Interviewer: The target is a transcriptional repressor from the FCB group: MKNANIQRMTDQRRVILDEIRDTKSHPTADDLYRVVRKRLPKISLGTVYRNLDILTNAGLINKLDFGSGQSRYDANLSEHYHLRCVECNRVVDVMDMPPIHYDRTVLSQTAFEIIGHNLEFVGICPDCRQKLSDTSDTSE

The starting design is a 90-residue minibinder: SMTLKERILELLAKADPENLEKYEKFSEDQLMDIVSEVVDVTEYYGKFDEEIVIEVLRQYFDDEEIVEGFARLAEANPDALVEIVAEDLQ

Predicted starting complex, target first:
């Protein structure tokens, strides 16, 4: 049965969802606020955060927590992983990920029912690599 | 039986009778958007918060009498509005 909140989409929430769906950039709430204000000039940042939480809880978007401080939001609900640049915090999708192998013996020793995992790849994006090569830094 | 618009208007007639002609001009979809927003806000914070509800309503309306009227509706009728939202979703 579908969630009741999914079926009633207020005008403000629809505009926010549309903007997330229209970008591949994995925006923060502040990024969305700036874009959404162009269509809804009187919207507050608090309303944007509330609607992002509602959309996340309804399963219409994913909230991505990286080590960069602000959460990002992703309308792509299919399973995929992310790669973050440690220099500029740019985030891109990792498509067609091969299976990840890990030692299941450690997990079997817990009393936990395992329901999933999170995986983030970290690296240095091409633009940042170019800047580092201009300083003769070691690539690793 | 009564439509969702008629039910909302009946509650507004008690909460803000002086502006009833203004409320009658809204479509059922417009009224349901506002009612749903107020219910969502109240559920998100776990209680009615007048300042937050008024802030949200001001994002939709410039007319302060309408803002105050919807806020009174929401404060006085929490269970009725939840029921109306639930029926809209069936």
């Amino acid at each position: 049965m579908k969630n009741a909140n999914i079926q009633r989409m207020t005008d403000q929430r629809r505009v926010i969802l549309d903007e997330i769906r229209d970008t591949k950039s994995h925006p923060t709430a502040d990024d969305l606020y700036r874009v959404v204000r162009k269509r809804l000039p009187k919207i507050s940042l608090g309303t944007v955060y509330r609607n992002l939480d509602i959309l996340t809880n309804a399963g219409l978007i994913n909230k991505l927590d990286f080590g960069s401080g602000q959460s990002r939001y992703d309308a792509n609900l299919s399973e995929h992983y992310h790669l973050r640049c440690v220099e500029c915090n740019r985030v891109v999708d990792v498509m067609d990920m091969p299976p990840i192998h890990y030692d299941r013996t450690v997990l079997s020793q817990t009393a936990f029912e395992i329901i999933g995992h999170n995986l983030e790849f970290v690296g240095i994006c091409p633009d940042c690599r170019q800047k580092l090569s201009d300083t003769s830094d070691t690539s690793e | 039986s009564m439509t969702l618009k008629e039910r909302i208007l009946e509650l507004l007639a008690k909460a803000d009778p002086e502006n009833l002609e203004k409320y009658e001009k809204f479509s059922e979809d417009q009224l349901m958007d506002i009612v749903s927003e107020v219910v969502d806000v109240t559920e998100y914070y776990g209680k009615f918060d007048e300042e937050i509800v008024i802030e949200v309503l001001r994002q939709y309306f410039d007319d302060e009498e309408i803002v105050e009227g919807f806020a009174r509706l929401a404060e006085a009728n929490p269970d009725a509005l939840v029921e109306i939202v639930a029926e809209d979703l069936q």

What is the site like?

Designer: It is rich in positive charge. The binder's helix 3 offers Asp33, Glu37 and Asp40 to the target's Arg8, Arg50 and Arg13, respectively, while its Tyr44 meets target Arg50 and Asp53. From helix 4, binder Gln59 hydrogen-bonds to target Gln12, Ser44 and Thr47. All structures and binding effects here come from computation, not measurement.

Interviewer: The first trial combines Y44L and Q59V. What happens?

Designer: The pair is expected to reduce affinity sharply, and no reliable binding pose emerges. Neither leucine nor valine has a polar side chain to replace the hydrogen bonds of binder Tyr44 and Gln59. The starting design remains the baseline, the best so far.

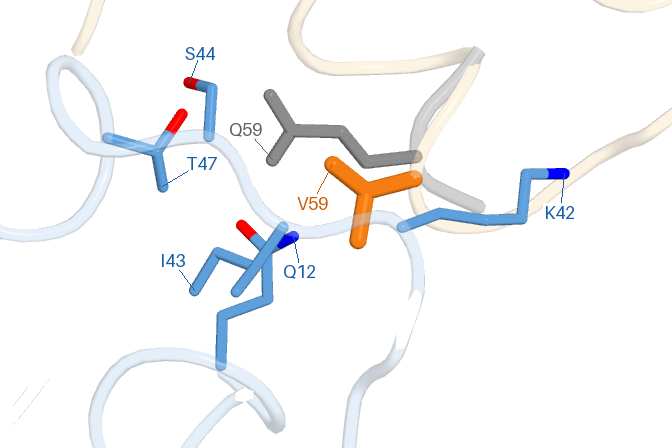
Q59V overlaid on the baseline pose near target Gln12, Ser44 and Thr47, with the old side chain gray, the new one orange and target residues blue. In every panel, a dashed line is a polar contact in that particular model; the text counts only contacts that most of the models share.

Interviewer: What about Y44H and Q59R at the same positions?

Designer: These too are expected to reduce affinity greatly, leaving the pose uncertain. Polarity alone seems insufficient: histidine may fall short of target Asp53, and arginine would bring positive charge close to target Lys42.

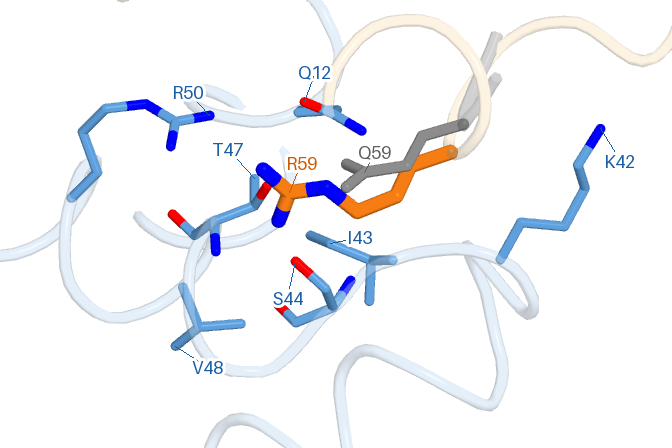
Q59R overlaid on the baseline pose near target Gln12, Lys42, Ser44 and Thr47.

Interviewer: And E37D with V56D?

Designer: A large reduction in affinity is expected, with no dependable pose. Binder Glu37 hydrogen-bonds to target Thr10 and pairs with Arg50, and aspartate keeps the charge but has less reach. Binder Val56 only grazes the target, though a charge there could disturb helix 4. Either edit could be responsible.

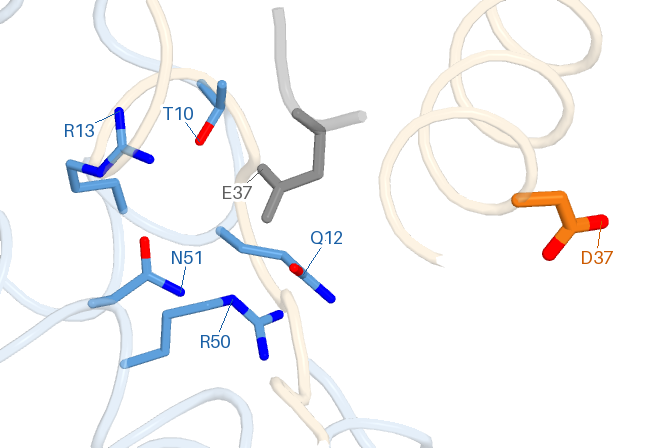
E37D overlaid on the baseline pose near target Thr10, Arg13 and Arg50.

Interviewer: How do S36G and Y60D fare?

Designer: They are expected to reduce affinity. Binder Ser36 rests against target Arg8, which glycine hardly reaches. Asp60 replaces the tyrosine's packing against target Gln12 with a hydrogen bond, while binder Gln59 loses its bond to Gln12 and gains one to the Ser44 backbone. The lost packing may outweigh the new bonds.

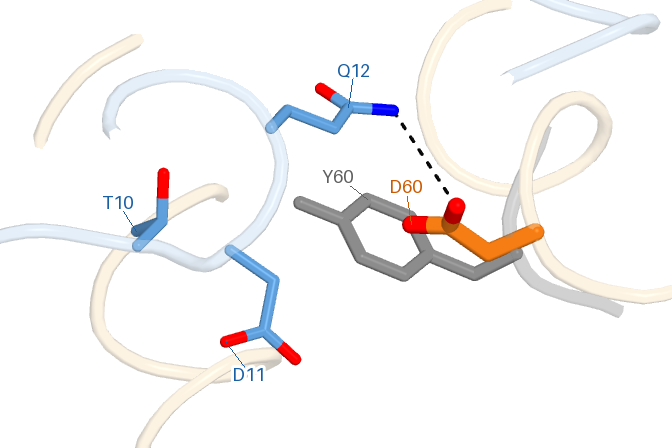
Y60D beside target Thr10, Asp11 and Gln12.

Interviewer: Next come E37L, Y44M, Y45E and D88E.

Designer: Together they are expected to reduce affinity severely, and the binder cannot be placed with confidence. Leucine and methionine cannot reproduce the polar bonds of binder Glu37 and Tyr44. The edits also remove the Tyr45 ring at the interface's edge and lengthen the acid that pairs with target Arg8, so the cause is unresolved.

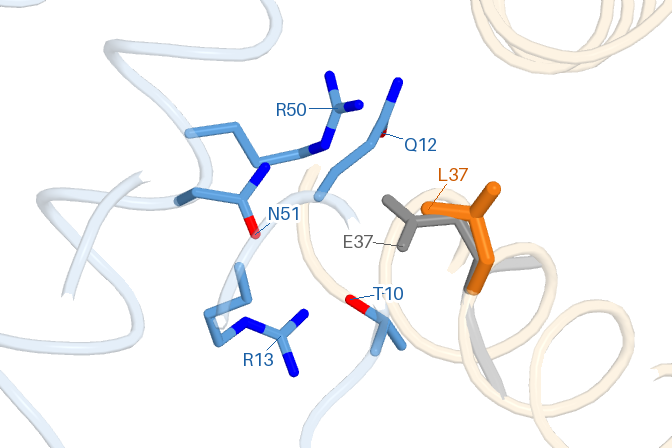
E37L overlaid on the baseline pose near target Thr10, Arg13 and Arg50.

Interviewer: What do V56I, R58Q, F61L and L89I do?

Designer: They are expected to leave affinity about the same, so the baseline stands. Binder positions 56 and 61 stay marginal, and Gln58 keeps the bond to target Lys42, which uses the backbone. Ile89 lies against target Ile6 and Gln7 instead of Gln7 and Arg8. Helix 3 gains contacts, including a salt bridge from Glu37 to target Arg13, without a clear benefit.

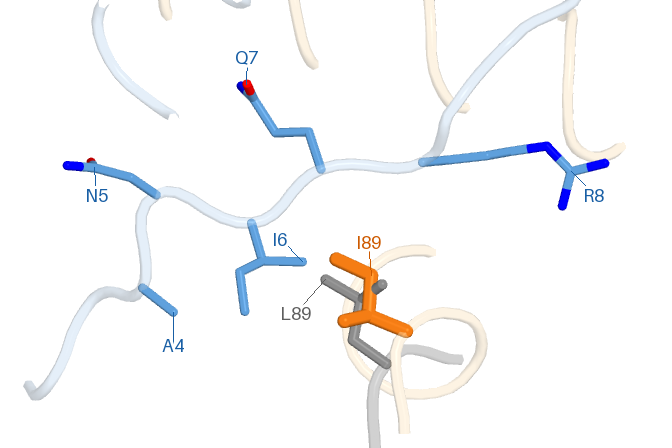
L89I beside target Ile6, Gln7 and Arg8.

Interviewer: Then E37S with E55K?

Designer: That pair is expected to reduce affinity greatly, with no trustworthy pose. Serine lacks the length and charge to bridge to target Arg50. Binder Glu55 only brushes target Ser44, but lysine reverses its charge in front of an already positive surface.

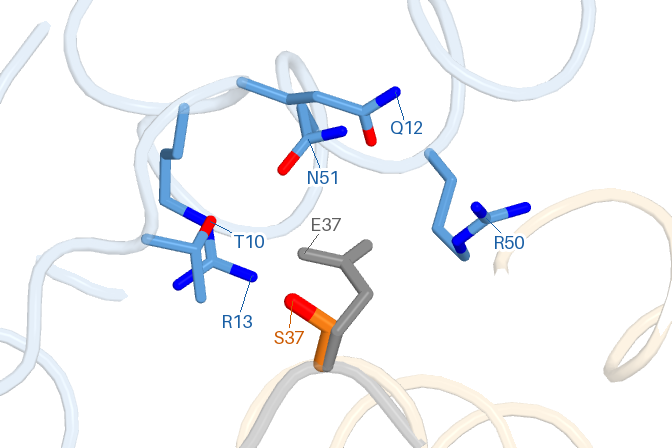
E37S overlaid on the baseline pose near target Thr10, Arg13 and Arg50.

Interviewer: What follows from S1M and A71Y?

Designer: They are expected to enhance affinity, and both enter the baseline. Neither position, at the binder's N-terminus or in helix 5, has a lasting target contact before or after. Elsewhere, binder Met32 settles against target Arg8, and Asp33 meets target Thr10 and hydrogen-bonds to the Asp11 backbone. The effect may be indirect, but the contacts don't show how it arises.

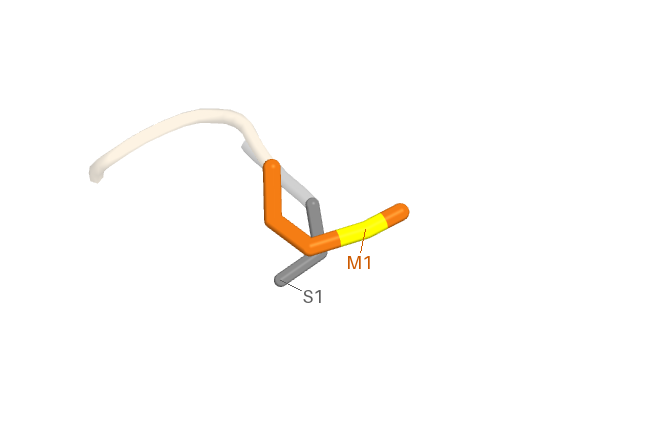
S1M, with no target residue near enough to draw.

Interviewer: How about Q59E and D88L?

Designer: Affinity is expected to be essentially unchanged, and neither is kept. Glutamate is shaped much like glutamine and preserves the hydrogen bonds to target Gln12, Ser44 and Thr47, adding one to the Ser44 backbone but no longer leaning on Lys42. Leu88 trades a salt bridge with target Arg8 for packing. That bridge looks dispensable, unless the two edits offset each other.

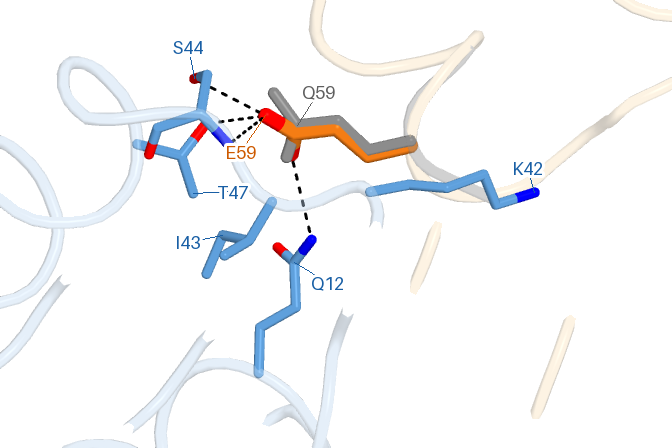
Q59E among target Gln12, Lys42, Ile43, Ser44 and Thr47.

Interviewer: Take E37Y, V41W, Y44F and L89S.

Designer: Affinity is expected to be much reduced, and the pose becomes unreliable. In this baseline, binder Glu37 bridges target Arg13 and Arg50, which tyrosine cannot do. Tryptophan may crowd Arg50, phenylalanine lacks the hydroxyl that bonds to target Asp53, and serine offers less surface to target Gln7 and Arg8.

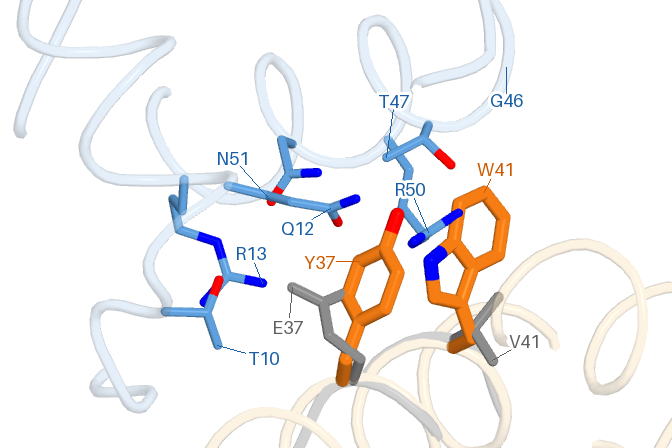
E37Y and V41W overlaid on the baseline pose near target Thr10, Arg13, Thr47 and Arg50.

Interviewer: And D29E together with M32R?

Designer: These are expected to reduce affinity. Binder Asp29 and Met32 both engage target Arg8, while neither replacement holds a stable contact. Arg8 also loses binder Asp33, turning to Asp40, Glu43 and Val85 instead. Arg32 may repel it into a less favorable arrangement, though the longer Glu29 could contribute.

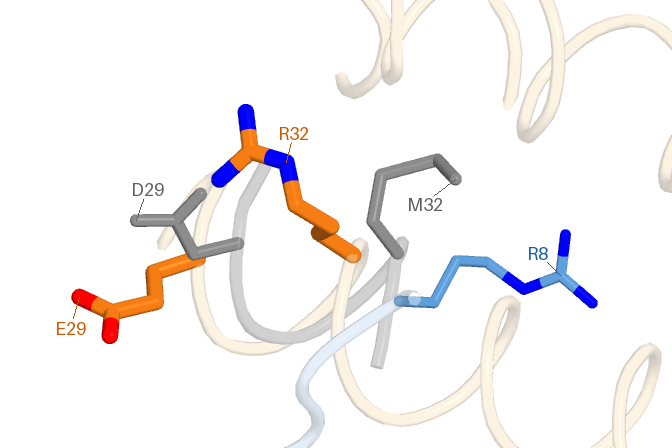
D29E and M32R near target Arg8.

Interviewer: What is the outlook for Q30E, V41P, V56E and D88E?

Designer: They are expected to reduce affinity heavily, with no convincing pose. Proline is a plausible culprit, since it can distort helix 3 where binder Val41 supports target Arg50. Binder Gln30 and Val56 have little or no target contact and Glu88 keeps its charge, but none of these edits is tested alone.

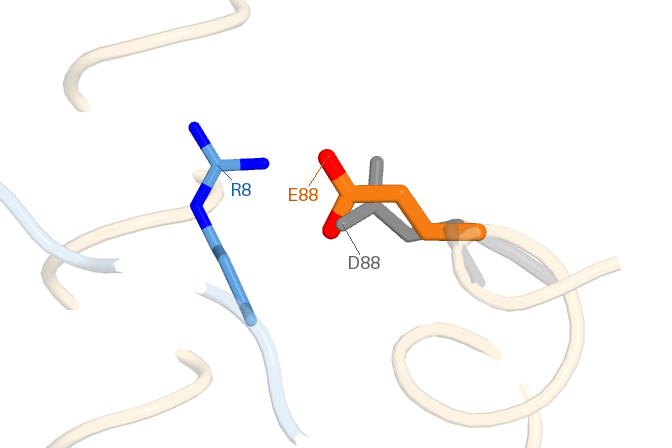
D88E overlaid on the baseline pose near target Arg8.

Interviewer: What about N19H, K22E, M32L and L73M?

Designer: This set is expected to enhance affinity and becomes the baseline. Only binder position 32 contacts the target, with leucine lying along Arg8 as methionine does. K22E makes the binder more negative, which might suit this positive site, but the contacts don't explain the gain or single out an edit.

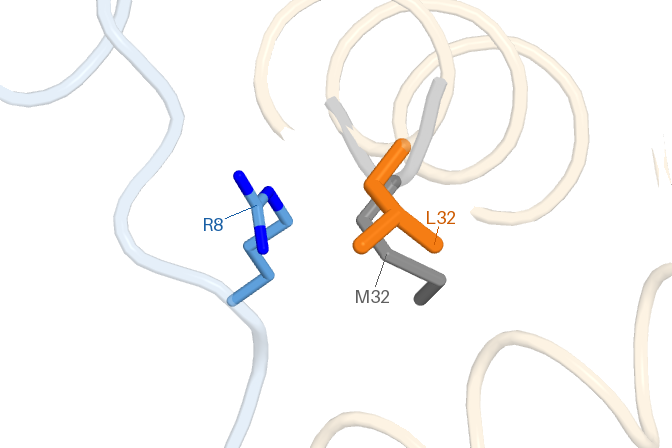
M32L beside target Arg8.

Interviewer: Now E37Q, V41Q, E55I and Q59S?

Designer: A steep reduction in affinity is expected, and no pose is well supported. Gln37 has glutamate's shape but no charge for target Arg13 and Arg50. Gln41 puts a longer, polar group by Arg50, Ile55 removes an acid beside target Ser44, and Ser59 is probably too short to span glutamine's partners.

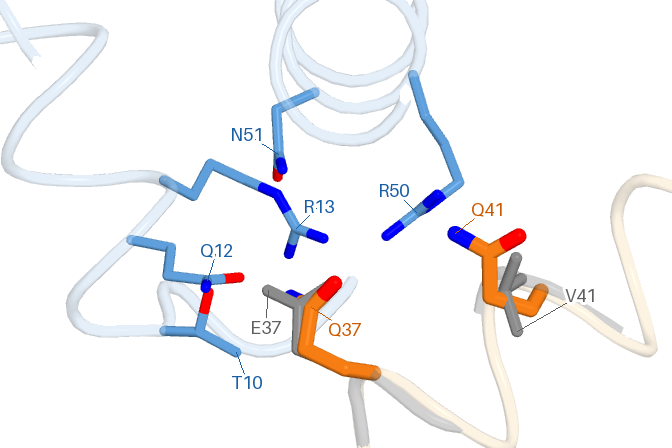
E37Q and V41Q overlaid on the baseline pose near target Thr10, Arg13 and Arg50.

Interviewer: What if Q59S is paired with D33G?

Designer: That is expected to reduce affinity greatly. Ser59 keeps a hydrogen bond to target Gln12 but loses Ser44, Thr47 and Ile43. Gly33 gives up the salt bridge to target Arg8 and the bond to the Asp11 backbone. Binder Glu37 also loses target Arg13, suggesting that the damage spreads along helix 3.

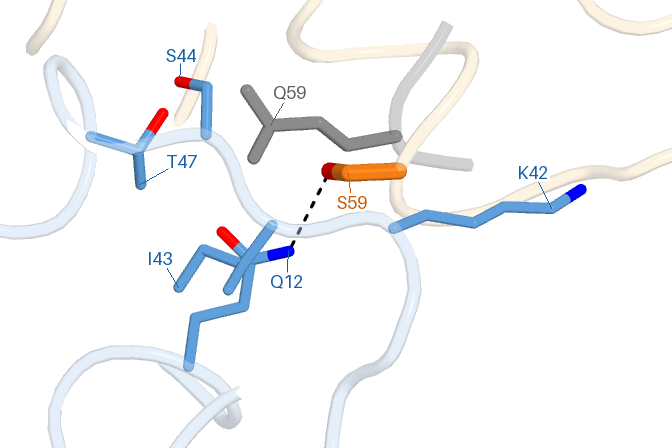
Q59S near target Gln12, Lys42, Ser44 and Thr47.

Interviewer: And D33T with S36W?

Designer: They are expected to reduce affinity by a wide margin. Thr33 offers target Arg8 a hydrogen bond in place of a salt bridge. Trp36 still contacts Arg8, but its bulk may displace neighbors: binder Asp29's backbone bond and Leu32's packing there both disappear, as does Glu37's bridge to target Arg13. New contacts with target Arg50 and Ile54 apparently fail to compensate.

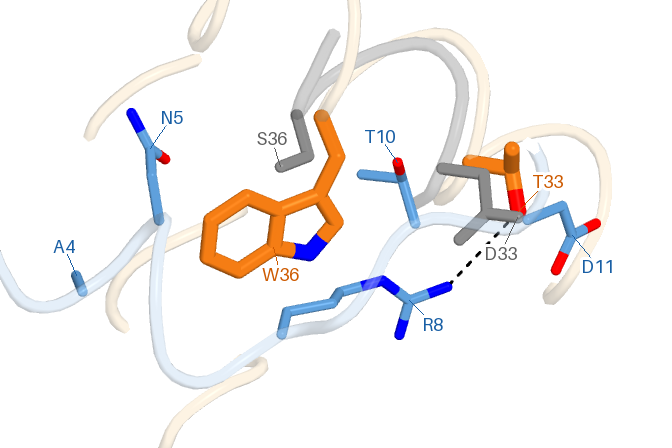
D33T and S36W near target Arg8, Thr10 and Asp11.

Interviewer: How do L32F, S36T, E37Q and D40N turn out?

Designer: The combination is expected to reduce affinity strongly, leaving the pose in doubt. The amides neutralize binder Glu37 and Asp40, which both pair with target Arg13, while phenylalanine and threonine add bulk around target Arg8. Lost charge and crowding are both plausible causes.

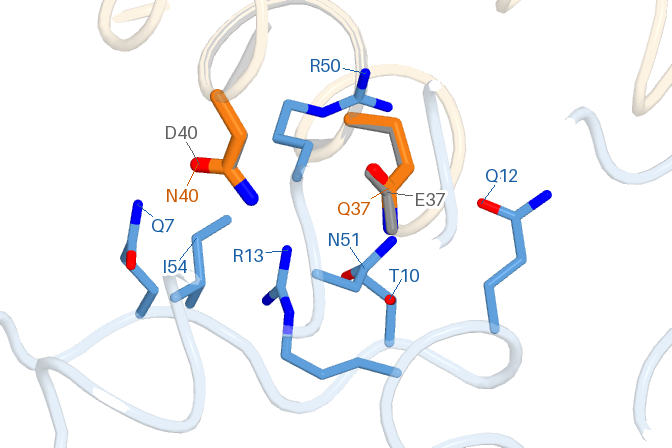
E37Q and D40N overlaid on the baseline pose near target Gln7, Arg13 and Arg50.

Interviewer: What about V41A and E55D?

Designer: They are expected to enhance affinity, and both are kept. The smaller Ala41 still contacts target Arg50, and Asp55 hydrogen-bonds to target Ser44, which the glutamate only rests against. Binder Asp40 also comes to lie against target Ile54. Shorter side chains may allow a closer fit, though the credit cannot be divided.

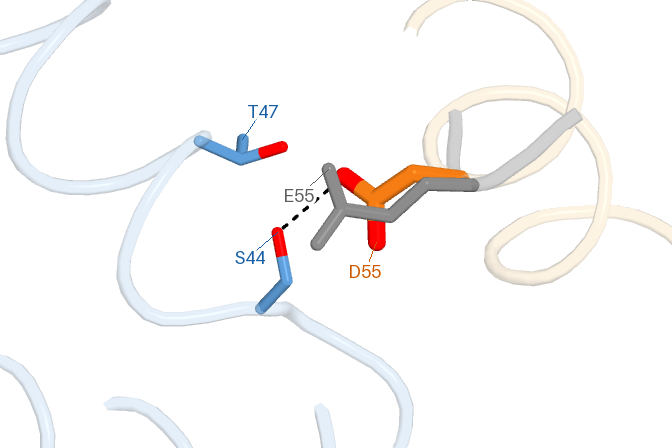
E55D near target Ser44 and Thr47.

Interviewer: Which design is best overall?

Designer: That one, carrying S1M, N19H, K22E, M32L, V41A, E55D, A71Y and L73M. Its modelled interface is confident, and it is expected to bind far better than the start: MMTLKERILELLAKADPEHLEEYEKFSEDQLLDIVSEVVDATEYYGKFDEEIVIDVLRQYFDDEEIVEGFYRMAEANPDALVEIVAEDLQ

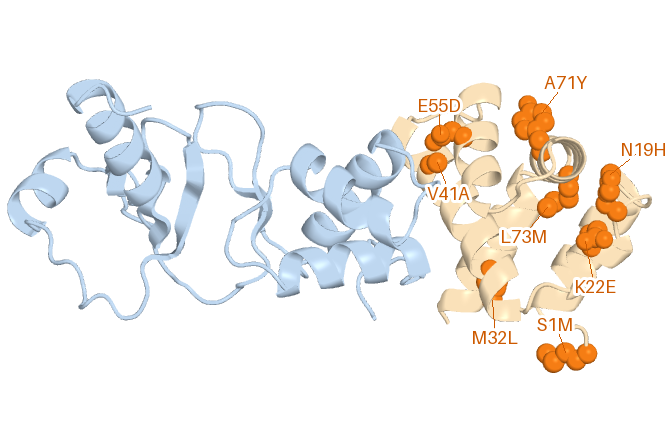
The final complex, with the target pale blue, the binder pale orange and side chains that differ from the start as orange spheres.

Interviewer: So what does this target want from a binder?

Designer: The predictions favor an acidic helix 3, with Asp29 and Asp33 at target Arg8, Glu37 between Arg13 and Arg50, and Asp40 at Arg13. Around those acids, they favor binder Leu32 and a small Ser36 against Arg8, a compact Ala41 by Arg50, and Tyr44 bonding to Asp53. On helix 4, they favor Asp55 for target Ser44, glutamine or possibly glutamate at 59 for Gln12, Ser44 and Thr47, and Tyr60 against Gln12. Binder Asp62 adds a bridge to target Lys42, while positions 88 and 89 appear more tolerant.

Because edits always come in groups, these preferences are inferences. Still, the predictions argue against replacing binder Asp33, Glu37 or Tyr44, shortening Gln59, putting bulk at 36 or 41, breaking helix 3 with proline, or adding positive charge opposite this arginine-rich site.